Biochemist: The target is a TIGR04338 family metallohydrolase from Actinomycetes: MTRPGRSSASGPPRPVRVRDGQRSRVYEAEHLVQRIFDRAVDHPVVQVAGSTVVLPPERHFGDLDGVQRYVDAVLRQAWVRARWSRAAVPVSVRSRAGTDGAHYERAGAVIAVPVHRPGRWALRELVVLHELAHHLAPDDPEAGHGPAFTHRFVELVDGTVGPEAALLLRVTYADVGVRVG

The starting minibinder is: MREELKKEAMELFEKLKKKGYKVYLSITRDGIPRLGSYENPNVPFIEDKESLEKAIEEILKNQ

Predicted starting complex, target first:
């Protein structure tokens, strides 16, 4: 006999929830990479895993329109559309209140970016690409920041920012103990 | 048009570099140039003449 109040038990199967066990390490690694790019204004030549590389400049955005145009430009690139079917789904960029970081809302295909102060806020290319890597994920269940996500983000960085940035990201992920699929 | 823009961006990069500007050129996987400087936070994709002119403006503004 079914229990009262368990109406969800008679509906469609719920998606399998995948544990997101490396989320904090992913953000730790990405913050380390961001600090290296911050120093690249004065010190663009860096050592990565024994190799000398020249880091490209990282784009920063002054307003939501800039972020929206960037997102649209990435999604219309032929290699992105060929690689991920979700590139055909447009993304809307909106502001979010408070001091929380950027995030992706899959239901509406929205990248929400923080606004700290009117006219003084900035967002950066690596943060926007992280959210685009969520957007491009297939519908199949996966951990939010699991090996499939980190592989996709590294690939997106490689094709958009450059192989030097992707190498730095991969090596930093490895140093922090992040699995990349 | 895309190939001519890429060639124009590459020639501009070499000219600016020769004049002592701190510039960087990178090319996306699809061959779209990004021309900027490390001091310029707005490094546009160069997809048309307008975006090339913006890239030049941003480089000169901070040099």
């Amino acid at each position: 006999m079914t229990r009262p109040g368990r109406s969800s038990a008679s509906g469609p199967p719920r998606p399998v929830r995948v544990r997101d066990g490396q989320r904090s390490r992913v953000y730790e690694a990405e913050h380390l990479v961001q600090r290296i790019f911050d120093r690249a204004v004065d010190h663009p030549v860096v050592q990565v895993a024994g190799s000398t590389v020249v880091l490209p400049p990282e784009r920063h955005f002054g307003d939501l329109d800039g972020v929206q145009r960037y997102v649209d430009a990435v999604l219309r690139q032929a290699w992105v559309r060929a690689r991920w079917s979700r590139a055909a789904v447009p993304v809307s960029v909106r502001s979010r209140a408070g001091t929380d970081g950027a995030h992706y809302e899959r239901a509406g295909a929205v990248i929400a970016v923080p606004v700290h102060r009117p006219g003084r806020w900035a967002l950066r290319e690596l943060v926007v690409l992280h959210e685009l890597a969520h957007h491009l994920a297939p519908d199949d269940p996966e951990a939010g920041h699991g090996p499939a996500f980190t592989h996709r983000f590294v690939e997106l960085v490689d094709g958009t920012v450059g192989p030097e940035a992707a190498l730095l990201l991969r090596v930093t992920y490895a140093d922090v103990g992040v699995r990349v699929g | 048009m895309r190939e001519e823009l890429k060639k124009e961006a590459m020639e501009l990069f070499e000219k600016l570099k020769k004049k002592g500007y701190k510039v960087y050129l990178s090319i996306t996987r699809d061959g779209i140039p990004r021309l900027g400087s490390y001091e310029n936070p707005n490094v546009p994709f160069i997809e048309d003449k307008e975006s090339l002119e913006k890239a030049i403006e941003e480089i000169l503004k901070n040099q």

Structural biologist: None of these binders has been made or assayed, so every structure and effect on binding is a prediction.

Biochemist: What do Y24F, R29P, E39Y and F45L do to the binder?

Structural biologist: This variant is expected to be a much weaker binder, with no reliable placement on the target. Originally, the binder's loop residue R29 forms salt bridges with the target's E155 and D158 and a backbone hydrogen bond with G159. Proline has neither the charge nor a backbone NH, though the other substitutions may also matter.

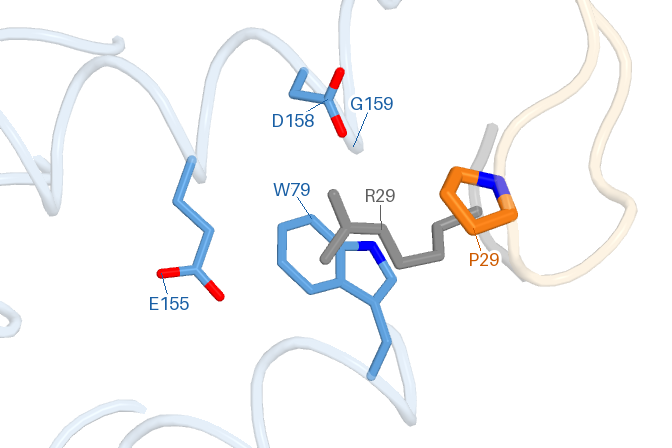
R29P overlaid on the earlier pose near target W79, E155, D158 and G159, with the old side chain gray, the new orange and target residues blue. Here and below, any dashes link polar atoms that lie close in one sampled model; the discussion ignores those that don't recur across predictions.

Biochemist: And Y24F, R29H, E39Y and E47R?

Structural biologist: That is a far poorer predicted binder, also without a dependable pose. Binder Y24, on the first strand, normally rests against target L55, P56 and P57, as phenylalanine presumably could. Likelier culprits are R29H, which largely removes a charge, and E47R, which turns a salt bridge with target R76 into potential repulsion.

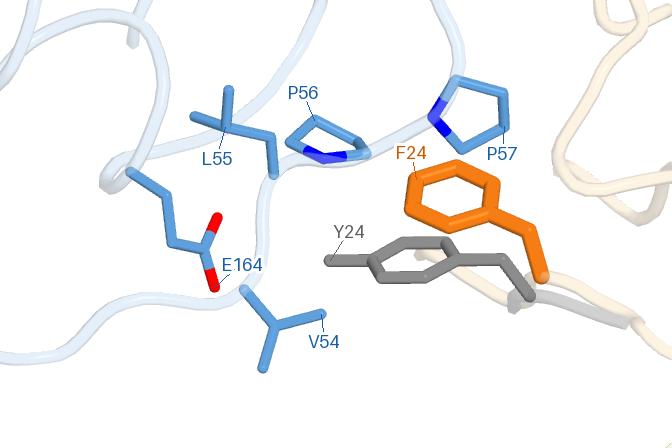
Y24F overlaid on the earlier pose near target L55, P56 and P57.

Biochemist: What about S26M, R34V, E39F and E47T?

Structural biologist: We expect a much weaker binder, and its position is uncertain. Binder E39 has no lasting contact to lose, but R34 and E47 pair with target E125 and R76. Losing those charges plausibly contributes.

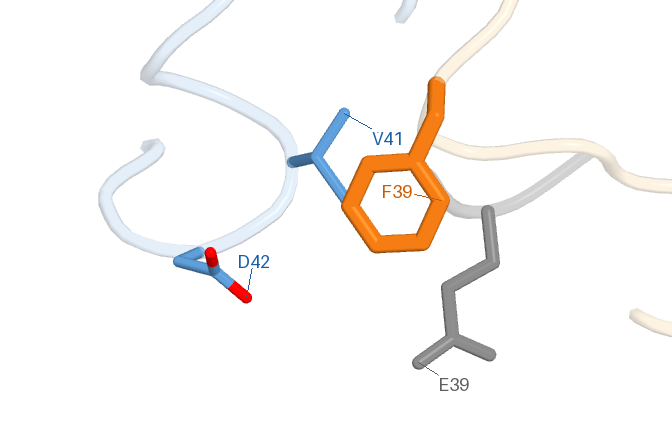
E39F overlaid on the earlier pose near target V41 and D42.

Biochemist: How do Y24E, T28L, S37F and F45H fare?

Structural biologist: They give a far poorer predicted binder with no credible pose. Binder T28 and S37 only graze the target, whereas Y24 covers its prolines and F45 nestles against its Y70, A73, V74 and T160. Polar replacements probably suit those largely nonpolar surfaces badly.

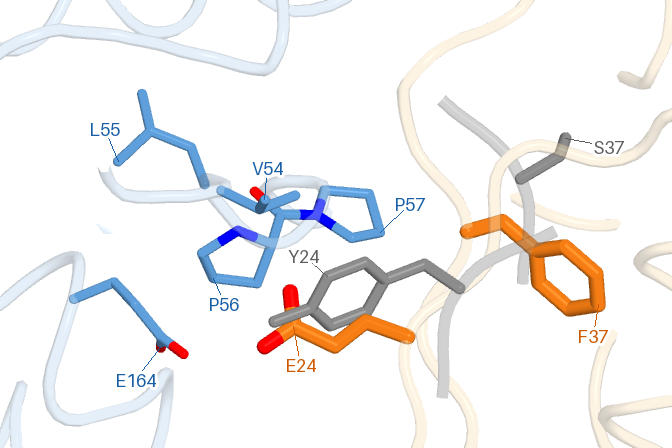
Y24E and S37F overlaid on the earlier pose near target L55, P56 and P57.

Biochemist: What does S26L do alone?

Structural biologist: It is expected to make a much weaker binder, without a settled pose. The serine, on the binder's first strand, just brushes target V161. I infer there is little room here, which would also fit the variant containing S26M.

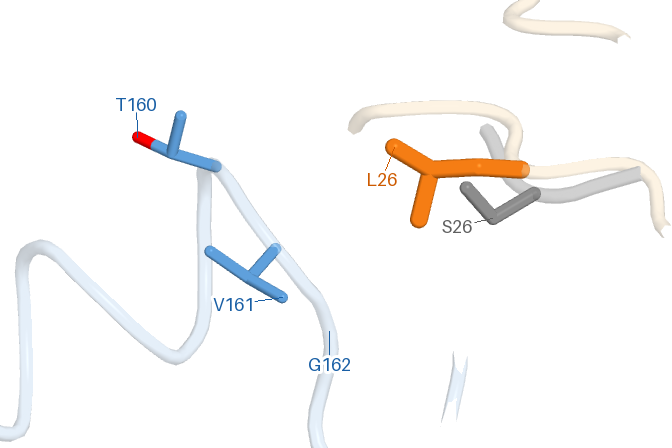
S26L overlaid on the earlier pose near target T160, V161 and G162.

Biochemist: And T28N with E39V?

Structural biologist: This is a better predicted binder and becomes the parent sequence. Where threonine hardly reaches the target, asparagine's amide hydrogen-bonds to its Q77, although binder R29 loses target G159 and binder D30 loses Q77. Position 39 still makes no lasting contact, so the new bond is the likelier cause, but neither substitution is isolated.

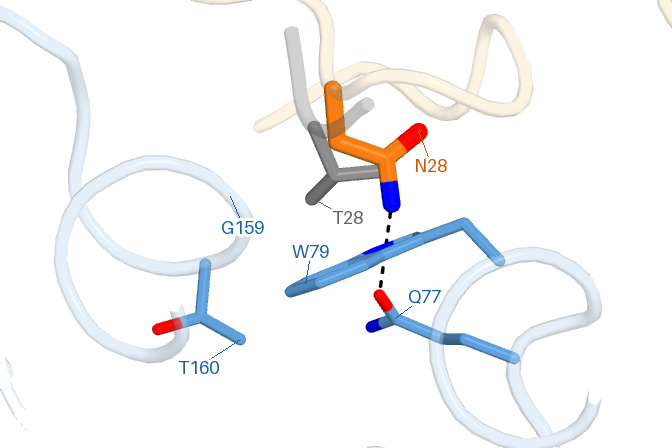
T28N near target Q77, W79, G159 and T160.

Biochemist: What happens with P41R?

Structural biologist: The variant is expected to be a stronger binder, and it is carried forward. This loop position keeps proline's packing and backbone hydrogen bond with target H60. Arginine adds a side-chain hydrogen bond to H60, packing against target V41, and a salt bridge and hydrogen bond with target D38. Its length and charge seem to suit this site.

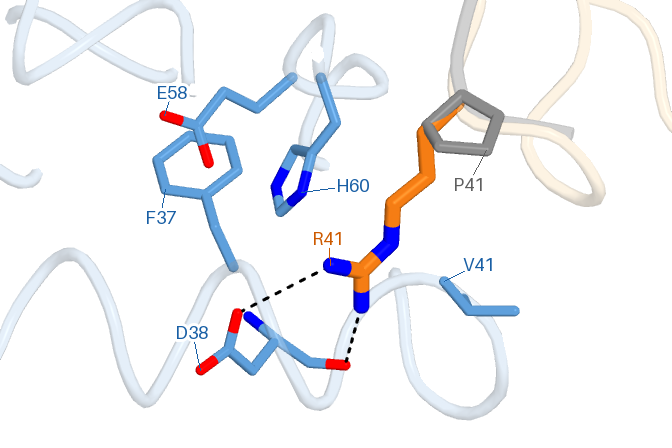
P41R near target D38, V41 and H60.

Biochemist: Then Y24L, S37M, R41K and P44W?

Structural biologist: The result is a much poorer predicted binder that cannot be placed reliably. Lysine keeps the charge but lacks arginine's branched hydrogen-bonding group. The binder also loses its ring against target P56 and P57 and gains bulk at lightly touching positions 37 and 44. Any of these could be responsible.

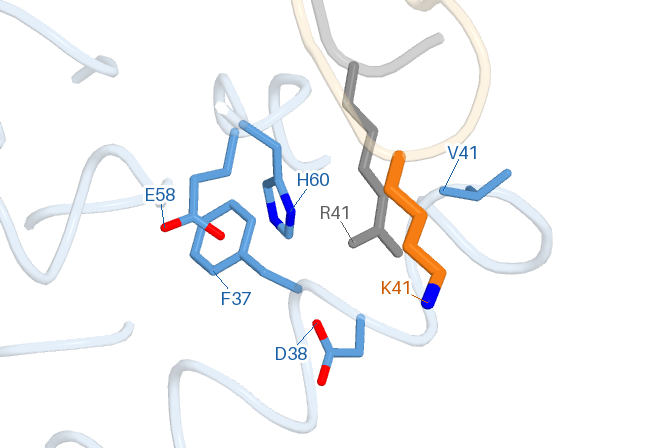
R41K overlaid on the earlier pose near target D38, V41 and H60.

Biochemist: What about R34Q, Y38D, R41E and F45I?

Structural biologist: Expect a far weaker binder, again with no trustworthy pose. The binder loses the positive charges that pair with target E125 and D38, along with the rings lying against target P44, P56, P57, Y70 and V74. Their separate costs are unknown.

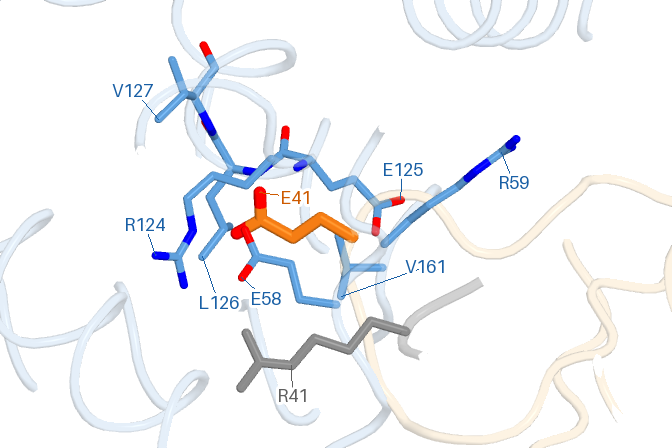
R41E overlaid on the earlier pose, with target residues including E58, R59 and E125.

Biochemist: How about G36A and N42E?

Structural biologist: That pair makes a poorer predicted binder. Binder E42 turns a hydrogen bond with target R59 into a salt bridge, and A36 on the second strand now grazes target P57. However, binder R41 loses target V41, and binder F45 loses target Q77 and T160. The added methyl may disturb the fit, but that is uncertain.

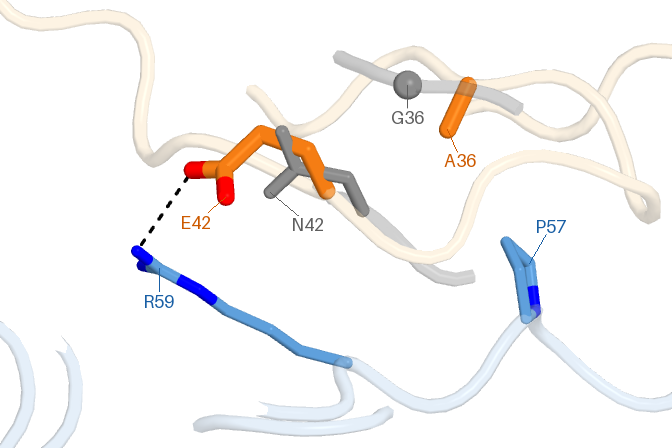
N42E and G36A near target P57 and R59.

Biochemist: And D30H, I32L, S37P and Y38I?

Structural biologist: This variant is expected to be a much weaker binder, and its pose shifts. Binder H30 still touches target W79 but loses aspartate's hydrogen bonds to the backbone of A78 and W79. Binder I38 retains neither tyrosine's packing on the target's prolines nor its bond to the L55 backbone. L32 still meets target Q77, while proline at 37 may distort the binder's strand.

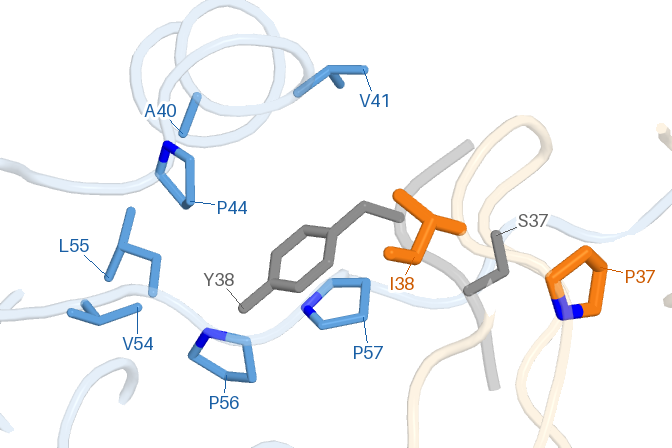
Y38I and S37P near target P44, L55, P56 and P57.

Biochemist: What do Y24H, I27E, N40T and N42E give?

Structural biologist: A better predicted binder, which becomes the parent sequence. Binder H24 keeps a ring against target P56 and P57, E42 forms a salt bridge with target R59, and positions 27 and 40 make no lasting contact. Elsewhere, binder K22 pairs with target D42 and binder R29 regains target G159, though binder I32 loses target Q77. N42E appears in a poorer variant too, so no single substitution earns the credit.

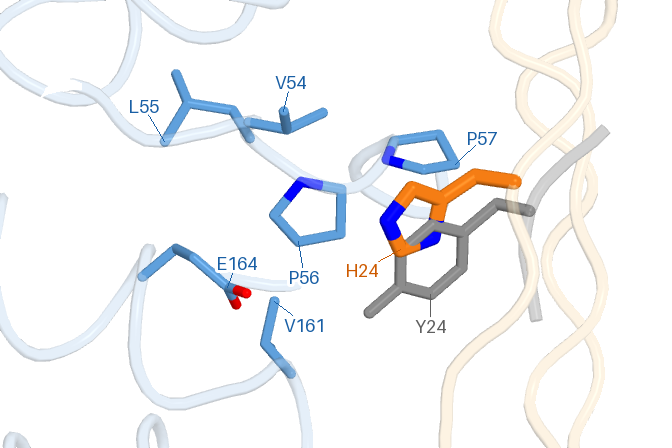
Y24H near target L55, P56, P57 and E164.

Biochemist: What does R41F do?

Structural biologist: It yields a far poorer predicted binder. In this parent, arginine packs against target H60 and hydrogen-bonds to it through both backbone and side chain. Phenylalanine only skims target R59 and H60, and binder K22 loses its salt bridge. A rigid nonpolar ring apparently cannot preserve this arrangement.

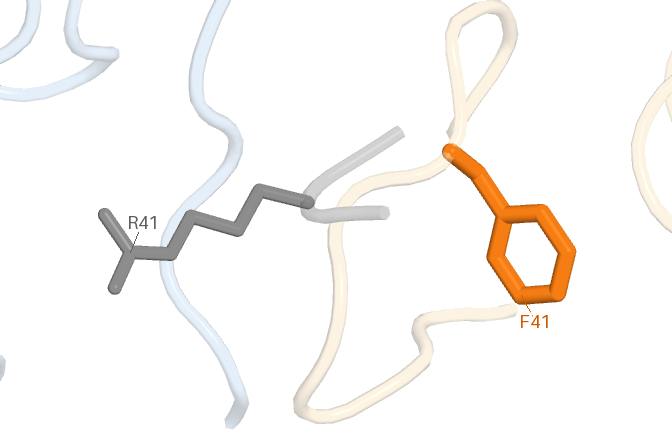
R41F with the old binder overlaid on the new pose, and no target residue close enough to draw.

Biochemist: And R41N?

Structural biologist: It is expected to be a weaker binder, though less so than with phenylalanine. Asparagine keeps the packing and backbone bond with target H60, but the side-chain bond disappears, as does binder K22's salt bridge. It may be too short to replace arginine.

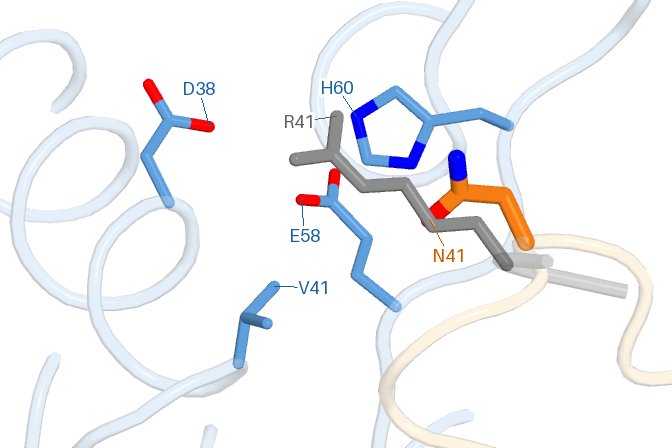
R41N near target D38, V41, E58 and H60.

Biochemist: What about H24Y, G36S, R41Y and F45D?

Structural biologist: Together they make a much poorer predicted binder. Binder Y24 still covers target P56 and P57, and S36 packs against P57, but Y41 scarcely reaches target H60, echoing R41F. Binder D45 trades packing on target Y70 for a salt bridge with target R59, and binder R34 ends up near that same arginine, where like charges may repel.

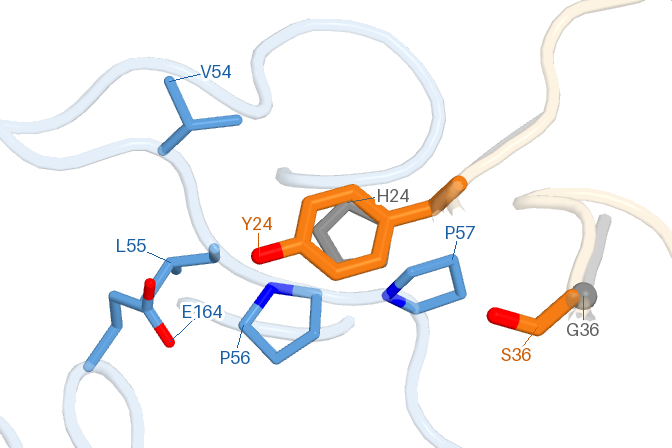
H24Y and G36S near target L55, P56 and P57.

Biochemist: Which design is best overall?

Structural biologist: The one carrying Y24H, I27E, T28N, E39V, N40T, P41R and N42E. It is expected to be a much stronger binder than the start, with a confidently modelled interface: MREELKKEAMELFEKLKKKGYKVHLSENRDGIPRLGSYVTREVPFIEDKESLEKAIEEILKNQ

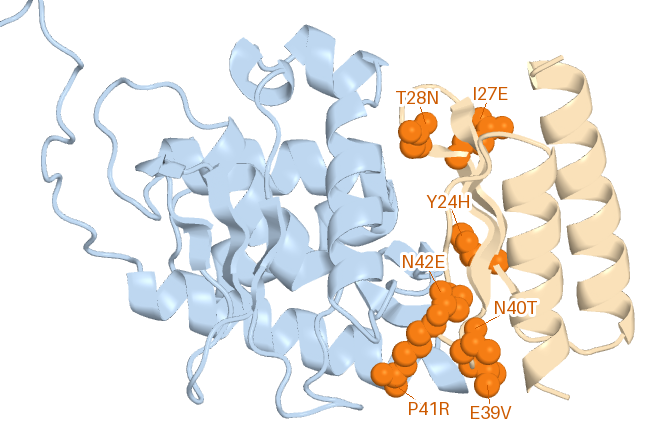
The final complex, with the target pale blue, the binder pale orange and side chains that differ from the start as orange spheres.

Biochemist: So what does this target want from a binder?

Structural biologist: The predictions favor rings at binder positions 24 and 38 against target P56 and P57, and at 45 against target Y70. They favor arginine at 41 for target H60, asparagine at 28 for Q77, and aspartate at 30 for the backbone of A78 and W79. Charges should be complementary: binder K22, R29 and R34 meet target D42, D158 and E125, while binder E42 and E47 meet target R59 and R76.

The clearest things to avoid are leucine at binder position 26 and phenylalanine or asparagine at 41, each of which lowers predicted binding alone. Removing the other rings or charges, or enlarging G36, also looks unfavorable, but that evidence comes only from combined substitutions.